The target was lysozyme, with this sequence: MQISAEGLKIIQSAEKFEPKFYYENAHIATVGWGHALTTPAGQLIDYDVFGRAKADQLAREAMQRMFGKQEITVPEADALLTKDLARFVAAVNAVADDKTYQCEFDAMVSMAFNIGTAGFASSAVARLHKAGNRKVGQVSMSALSAAAKNKASPTDIKIAFVRWSNVNGAYSLGLFRRRLAEIMVYGGMKAEDALKTAWSFKG

The starting binder was this nanobody: QWQLVESGGGLVQAGGSLRLSCTASGFPISKYNLGWYRQTAGNEREWVAFISNGGDIEYADSVKGRFTISRDNAKNTVYLQMNSLKPEDTAVYYCAADHPRYGPPSWGQGTPVTVSS

Predicted complex (target, then binder):
């Protein structure tokens, strides 16, 4: 299967378009829809590793090498995202079957893009989906927030998604809202409505 | 240069314990998802345990309750505490580091574990 436009809406809502390189929260030189810049040897340009001045130089060189310029367009960023998504699509295809709905697939690709292919493959989301335990049912945002905060056992797909709501060992409302949107898309809601509903949750 | 080196493997009696270590050089493990995998001869590498850069932990069903993954970011090291070992746990154990967005995983060379009955 391939990601649909609904799946892309989730990802692009969470990943602001940036035409010039910048350092994201983990200090990796990044451009477009969250594309990491690398050295010619394939190393991430991390300013904690190289220092800021060297990382800036390496990032400018990567931009010149890849694009011949220091600012990219939305179509160029979209092409990068399509290439970057290939390994996440493959990771989700490893647990998908002929009974997997497009909306389920899209939600799982969005999750894998955020938590990584190893994180997705190890997740209860992957295990429950592969086992056929795919029913979303009713979504209570406050009950799921409590489940995420209390690290509830991932006995159903909704809890399995919201278990992945931590940054630096602590609950993140932003990640929780992203998991909520993914759960609602997994259950068949259109991405625009799912995002609107998830971001209406204040705590 | 990015490198992962496993240690702590060896021969142990069934019911015993071992602690595996995997030390990274060239990158800070705090930004990476970390995992332990194992492989027996003629078989595919099997996932064992996972710890995310955010602190989320998962275990394979076959090791739940017996194995514990942990990380010490100051020592740039990930651990696998293996208790109540069984002969079926005999394998070469590999650690892996994977950037959640940008992968692919970097692998260590492996440390052999033999559990005698």
């Amino acid at each position: 299967m391939q990601i649909s436009a609904e799946g892309l809406k989730i990802i692009q809502s969470a990943e602001k378009f940036e035409p010039k390189f910048y350092y994201e929260n983990a200090h990796i030189a990044t451009v477009g829809w969250g594309h990491a810049l690398t050295t010619p040897a394939g190393q991430l340009i991390d300013y904690d590793v190289f220092g800021r001045a060297k990382a800036d130089q390496l990032a400018r060189e990567a931009m010149q090498r890849m694009f011949g310029k220091q600012e990219i367009t939305v179509p160029e960023a979209d092409a990068l995202l399509t290439k970057d998504l290939a390994r996440f699509v493959a990771a989700v295809n490893a647990v998908a079957d002929d009974k997997t709905y497009q909306c389920e697939f899209d939600a799982m690709v969005s999750m894998a893009f955020n938590i990584g292919t190893a994180g997705f493959a190890s997740s209860a989301v992957a295990r429950l989906h592969k086992a056929g335990n795919r029913k979303v049912g009713q979504v209570s945002m406050s009950a799921l927030s409590a489940a995420a905060k209390n690290k509830a056992s991932p006995t159903d797909i909704k809890i399995a998604f919201v278990r992945w709501s931590n940054v630096n060992g602590a609950y993140s409302l932003g990640l929780f809202r992203r998991r909520l949107a993914e759960i609602m898309v997994y259950g068949g809601m259109k991405a625009e409505d799912a995002l609107k509903t998830a971001w209406s949750f204040k705590g | 240069q990015w490198q992962l080196v496993e240690s702590g493997g060896g021969l142990v009696q069934a019911g015993g314990s071992l602690r595996l270590s995997c030390t990274a050089s060239g990158f800070p493990i705090s930004k990476y998802n970390l995992g332990w995998y194992r492989q027996t001869a003629g078989n595919e590498r099997e996932w064992v345990a996972f710890i995310s850069n955010g602190g989320d932990i998962e275990y394979a069903d076959s090791v739940k309750g017996r194995f514990t993954i942990s990380r010490d970011n100051a020592k740039n090291t990930v651990y696998l505490q293996m208790n109540s070992l069984k002969p079926e746990d005999t394998a070469v154990y590999y650690c892996a580091a994977d950037h959640p967005r940008y992968g692919p995983p970097s692998w260590g060379q492996g440390t052999p574990v033999t559990v005698s009955s």

The site ran from lysozyme's acidic Asp46 and Asp48, past hydrophobic Ile28, Ala36 and Leu44, through Glu15 and Phe113, to Ser122, Arg127 and Trp164. The nanobody's CDR1 loop met the acidic edge, CDR3 occupied the middle, and CDR2 covered the Trp164 end. Numbering is sequential along each chain and follows no antibody scheme. Every structure and outcome here reflects a model's prediction of the interface, with nothing measured in a laboratory.

The first step, G26P with E58D, was predicted to weaken binding relative to the starting design, which remained the reference. In CDR2, the shorter Asp58 kept the salt bridge to target Arg127 but no longer rested against target Ser122. Binder Phe50 also lost target Ala118, while position 26 had offered little contact to begin with.

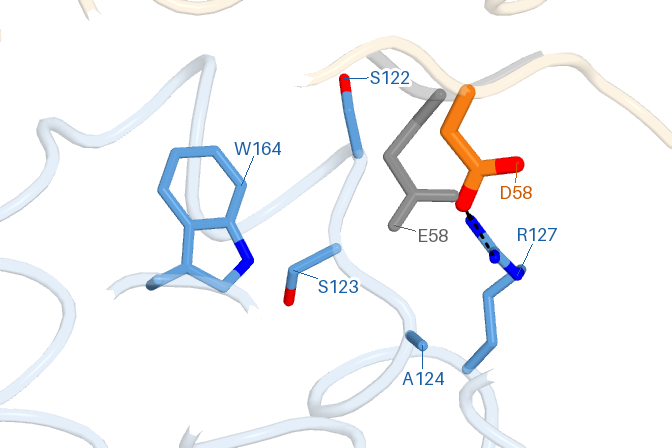
E58D near target Ser122 and Arg127, with the old side chain gray, the new one orange and target residues blue. In every panel, a dashed line is a polar contact in that particular model; some don't hold up in repeat predictions, and the text doesn't count them.

Step two combined F50Y, R101G and Y102F, and predicted binding weakened sharply, with no reliable pose. Glycine removed the CDR3 side chain that had paired with target Glu15 and lain against target Phe113, a plausible cause, though two aromatic contact residues changed as well.

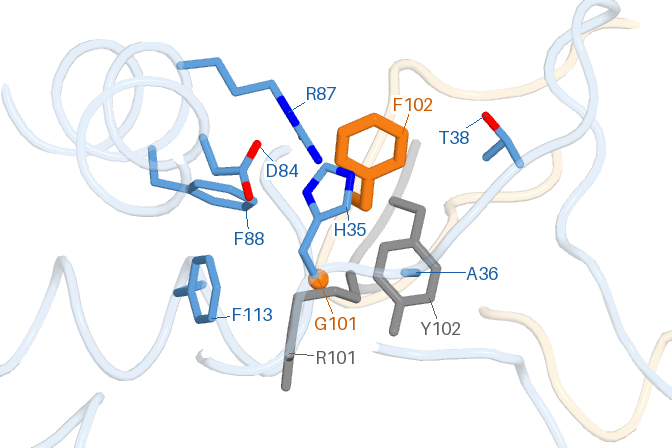
Y102F and R101G near target Ala36, Arg87 and Phe113.

F50L, H99Q and Y102H left predicted binding about unchanged, and the reference stayed. Binder Leu50 lost target Trp164, His102 lost target Ile28 and Leu44, and Gln99 preserved the contact with target Leu44. A new salt bridge from binder Arg101 to target Glu24 may have offset the reduced packing.

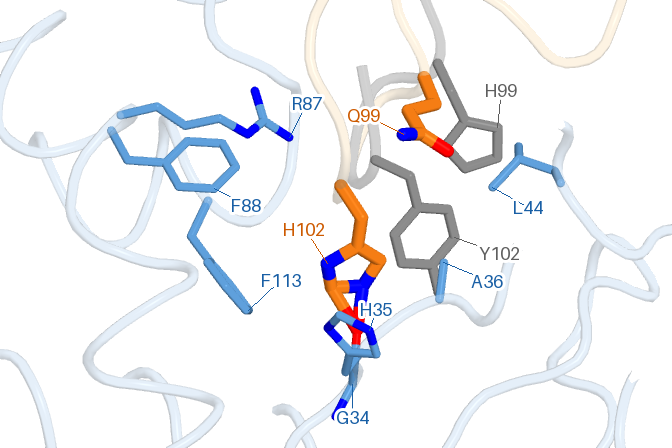
Y102H and H99Q beside target Ala36, Leu44 and Arg87.

Next, Y32L and S52T were predicted to weaken binding. Leu32 gave up a marginal CDR1 contact with target Leu44, which binder Phe27 now touched, and Thr52 met target Trp164 as serine had. These contacts did not explain the decline.

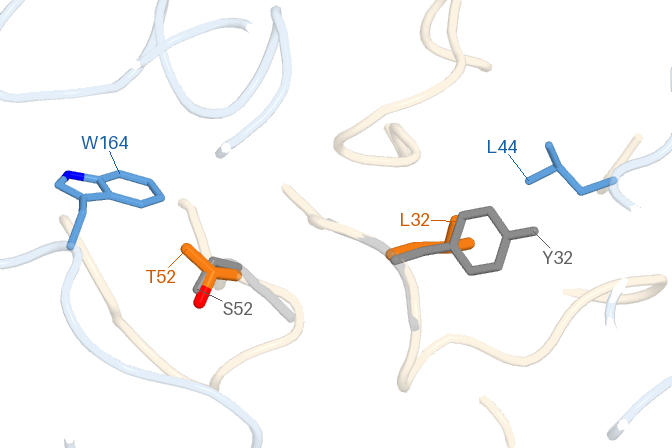
S52T and Y32L with target Leu44 and Trp164.

Pairing E58D with P105A weakened modelled binding. Aspartate again held target Arg127 but lost target Ser122, while position 105 in CDR3 made no lasting contact either way. The repetition suggested that glutamate's length mattered alongside its charge, although E58D was never tested alone.

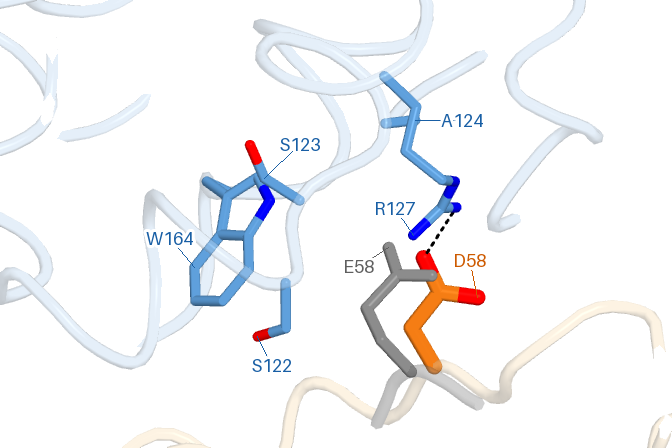
E58D beside target Ser122, Ser123 and Arg127.

In step six, Y32H and F50S were predicted to weaken binding greatly. No dependable pose emerged. Binder Phe50 had covered target Ala118, Gly119, Ser122 and Trp164, and a small polar serine probably could not fill that space.

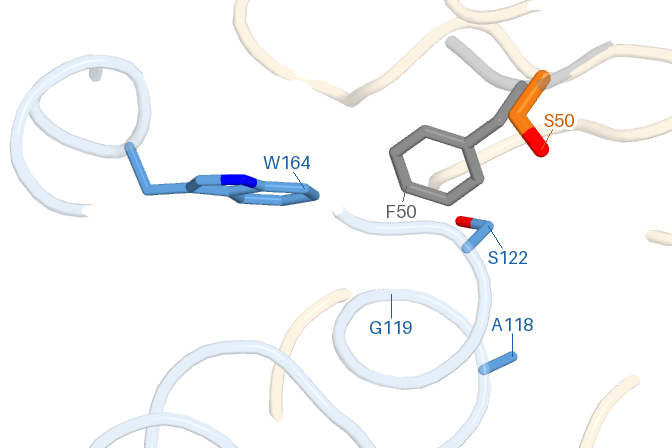
F50S among target Ala118, Gly119, Ser122 and Trp164.

K31S, N33L and G103Y made predicted binding much weaker and left the pose uncertain. In CDR1, they removed Lys31's charge, which had paired with target Asp46 and Asp48, and Asn33's amide, which had bonded to the backbone of target Ile115. Added bulk near target Arg87 from Tyr103 could also have contributed.

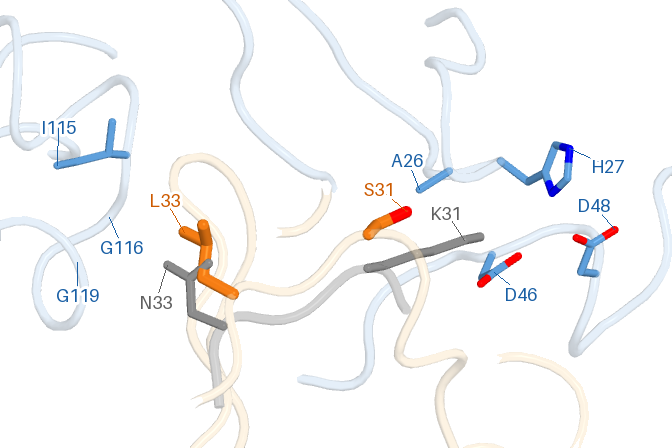
K31S and N33L near target Asp46, Asp48 and Ile115.

With K31M, E58T and G103E, computed binding again weakened severely, and the nanobody could not be placed with confidence. Neutral side chains at 31 and 58 could not sustain the salt bridges at either end of the site. As in the previous step, losing the flexible Gly103 was another possible cost.

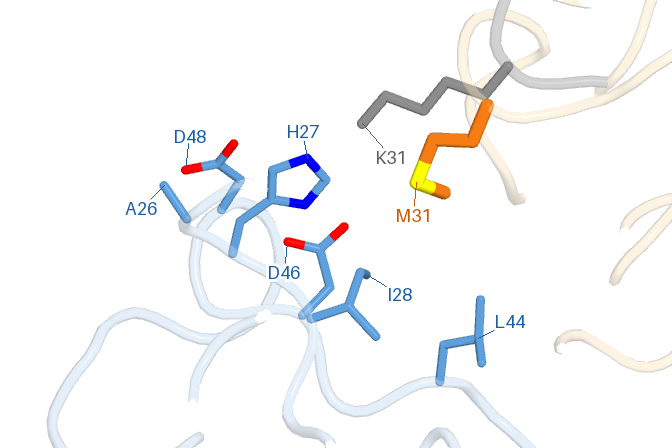
K31M beside target Ala26, Asp46 and Asp48.

Step nine, F50M with R101Y, was predicted to weaken binding. Binder Tyr101 still lay against target Phe113 but lacked arginine's salt bridge to target Glu15 and its hydrogen bonds. Met50 retained target Ser122 and Trp164 while losing Ala118 and Gly119. A new salt bridge between binder Asp56 and target Arg163 apparently did not compensate.

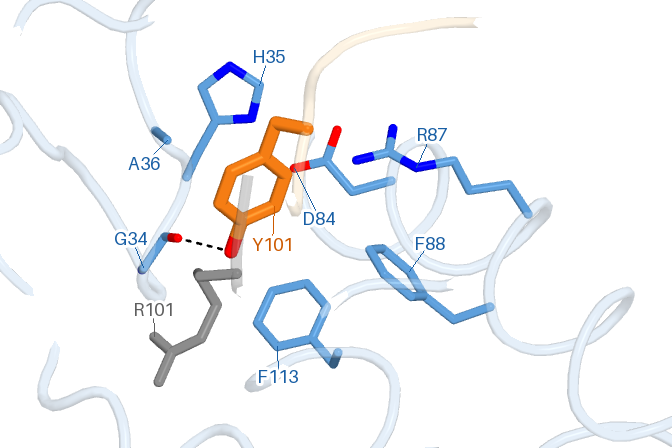
R101Y near target Ala36 and Phe113, with the old binder laid onto the new pose.

N33R and Y59E weakened predicted binding, leaving no trustworthy pose. Arginine may have been too long for the spot where Asn33 bonded to target Ile115. Tyr59 in CDR2 had made no stable target contact, so any effect there was harder to interpret.

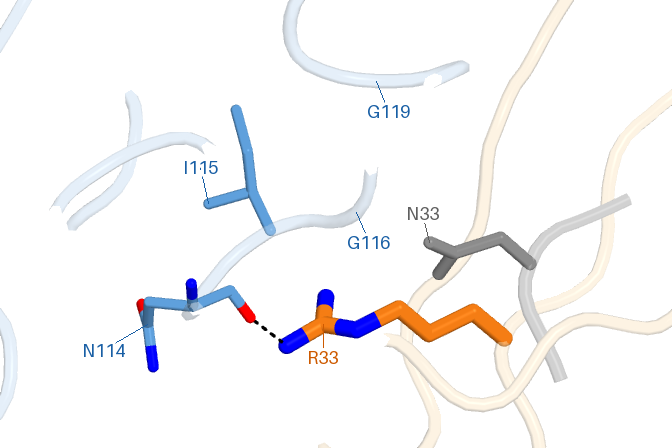
N33R near target Asn114, Ile115 and Gly116.

For F50Y with E58I, the prediction was weaker binding and an unresolved pose. Isoleucine could not pair with target Arg127, and tyrosine's hydroxyl may have crowded the surface that Phe50 fitted. Neither replacement was isolated.

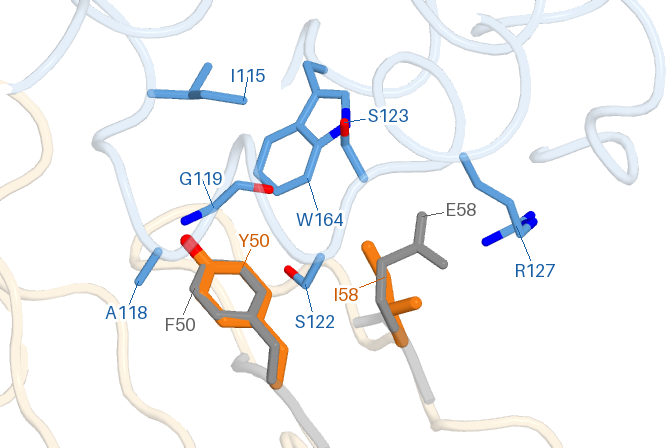
F50Y and E58I with target Ser122, Arg127 and Trp164.

Step twelve introduced F50S and P100I, which were expected to weaken binding drastically. Without a credible pose, the cause could only be inferred: serine again removed the ring at 50, while isoleucine may have reshaped CDR3 where Pro100 had touched target Ile115 and shared a backbone hydrogen bond with target Gly116.

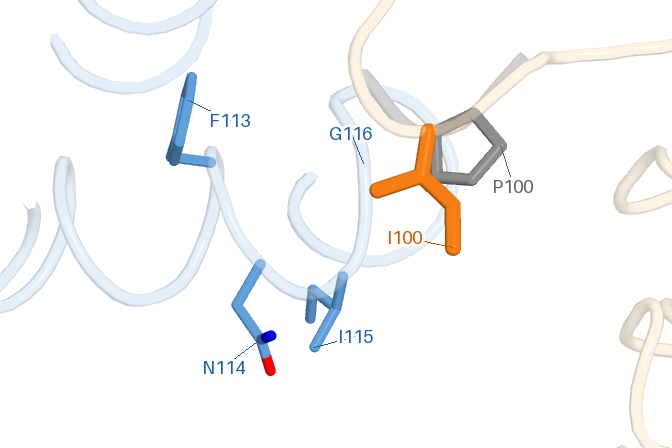
P100I beside target Ile115 and Gly116.

K31R with D56E was predicted to strengthen binding, and this design became the reference. Arg31 traded lysine's contacts with target Ala26, Asp46 and Asp48 for packing and a hydrogen bond with target His27. Glu56 kept aspartate's contacts with target Trp164 and Asn166. Longer side chains of the same charge may have reached more comfortably, but the contacts did not clearly account for the gain.

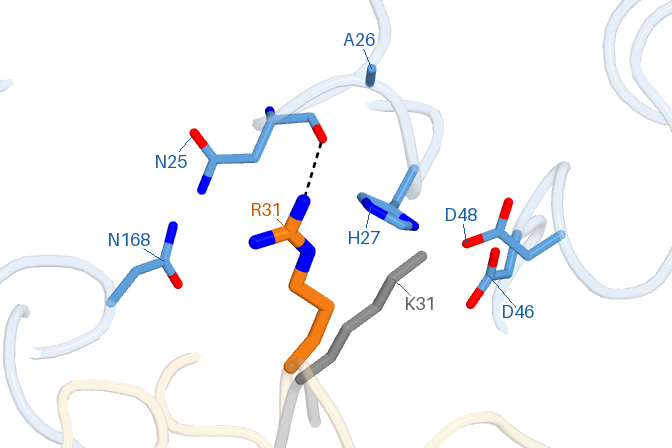
K31R near target Ala26, His27, Asp46 and Asp48.

On that reference, N33D and H99R weakened predicted binding. Arg99 kept histidine's contact with target Ile28 and added packing against target Leu44, a hydrogen bond to the backbone of target Ala26 and a salt bridge to target Asp46. However, binder positions 33, 100 and 101 lost their hydrogen bonds to the target backbone at Ile115, Gly116 and Phe113, which seemingly outweighed those additions.

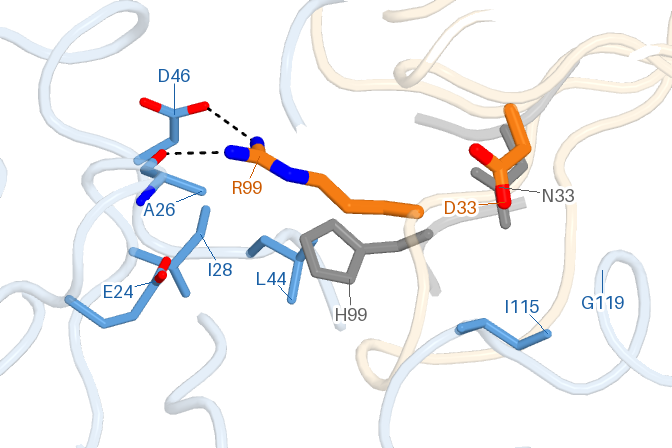
H99R and N33D near target Ile28, Asp46 and Ile115.

P100G and P105T, in step fifteen, were predicted to weaken binding. Gly100 left target Ile115 and Gly116 and bonded through its backbone to target Arg87, while Thr105 only grazed target Thr117. Neighboring contacts shifted too, suggesting that CDR3 had rearranged without proline's rigidity.

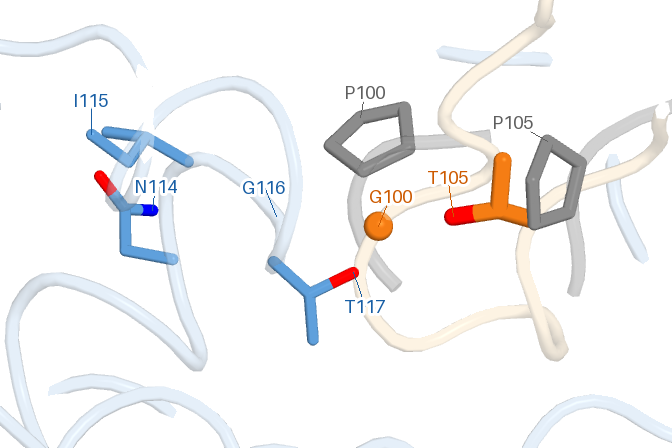
P100G and P105T beside target Ile115, Gly116 and Thr117.

Combining E56N with P105T strengthened predicted binding, and both were carried forward. Asn56 stayed against target Trp164 but moved its hydrogen bond from target Asn166 to the backbone of target Arg163. An amide can donate a hydrogen bond where a carboxylate cannot, which may have helped. Thr105 made no persistent contact, though an indirect contribution remained possible.

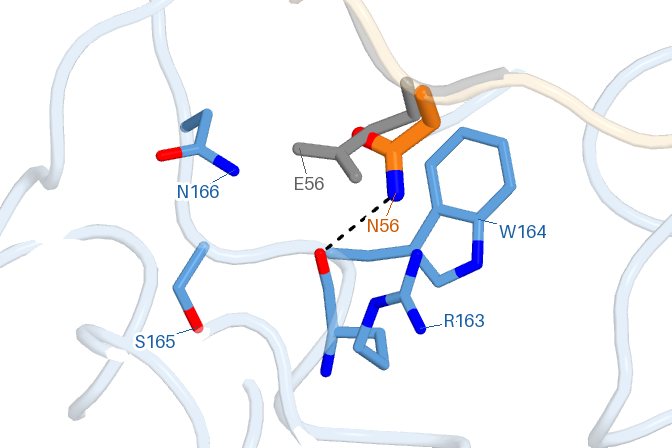
E56N with target Arg163, Trp164 and Asn166.

Step seventeen brought together N33D, H99R and P100G, which were predicted to strengthen binding and gave a new reference. Where His99 had only brushed the target, Arg99 engaged target Ala26, Ile28, Leu44 and Asp46. Asp33 and Gly100 gave up the hydrogen bonds to target Ile115 and Gly116, and binder Arg101 switched its hydrogen bond from the backbone of target Phe113 to that of Gly34. Each replacement had appeared in an earlier losing step. Glycine may have let the loop settle around Arg99, although the background now also contained Asn56 and Thr105.

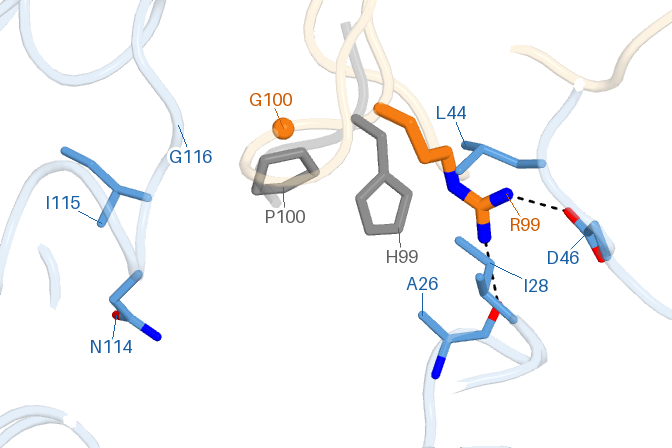
H99R and P100G near target Leu44, Asp46 and Gly116.

That design was the best overall, carrying K31R, N33D, D56N, H99R, P100G and P105T. It had a confidently modelled interface and was predicted to bind far more strongly than the start.

Its sequence was: QWQLVESGGGLVQAGGSLRLSCTASGFPISRYDLGWYRQTAGNEREWVAFISNGGNIEYADSVKGRFTISRDNAKNTVYLQMNSLKPEDTAVYYCAADRGRYGPTSWGQGTPVTVSS

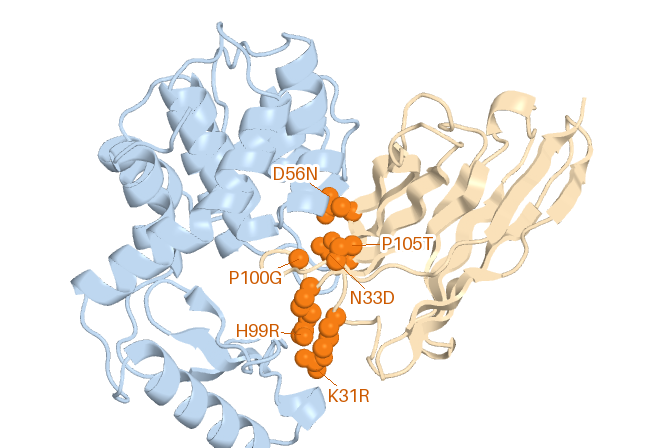
The whole final complex, with lysozyme pale blue, the nanobody pale orange and side chains that differ from the start as orange spheres.

The predictions favored a binder with positive side chains facing lysozyme's acids: Arg31 at target Asp48, Arg99 at target Asp46 and Arg101 at target Glu15. Binder Tyr102 covered the hydrophobic patch of target Ile28, Ala36 and Leu44. At the other end, they favored a large hydrophobic residue at 50, with phenylalanine retained and leucine tolerated in one combination, and Asn56 against target Trp164. Framework Trp47 met target Ser122, and a glutamate at 58 reached both that serine and target Arg127.

Designs fared worse with serine or tyrosine at 50, a shortened or neutral side chain at 58, a bulky residue at 33, or the loss of Arg101 or Gly103, although all these changes came with others. Asp33, Arg99 and Gly100 were favored only together, so the predictions support keeping them as a set.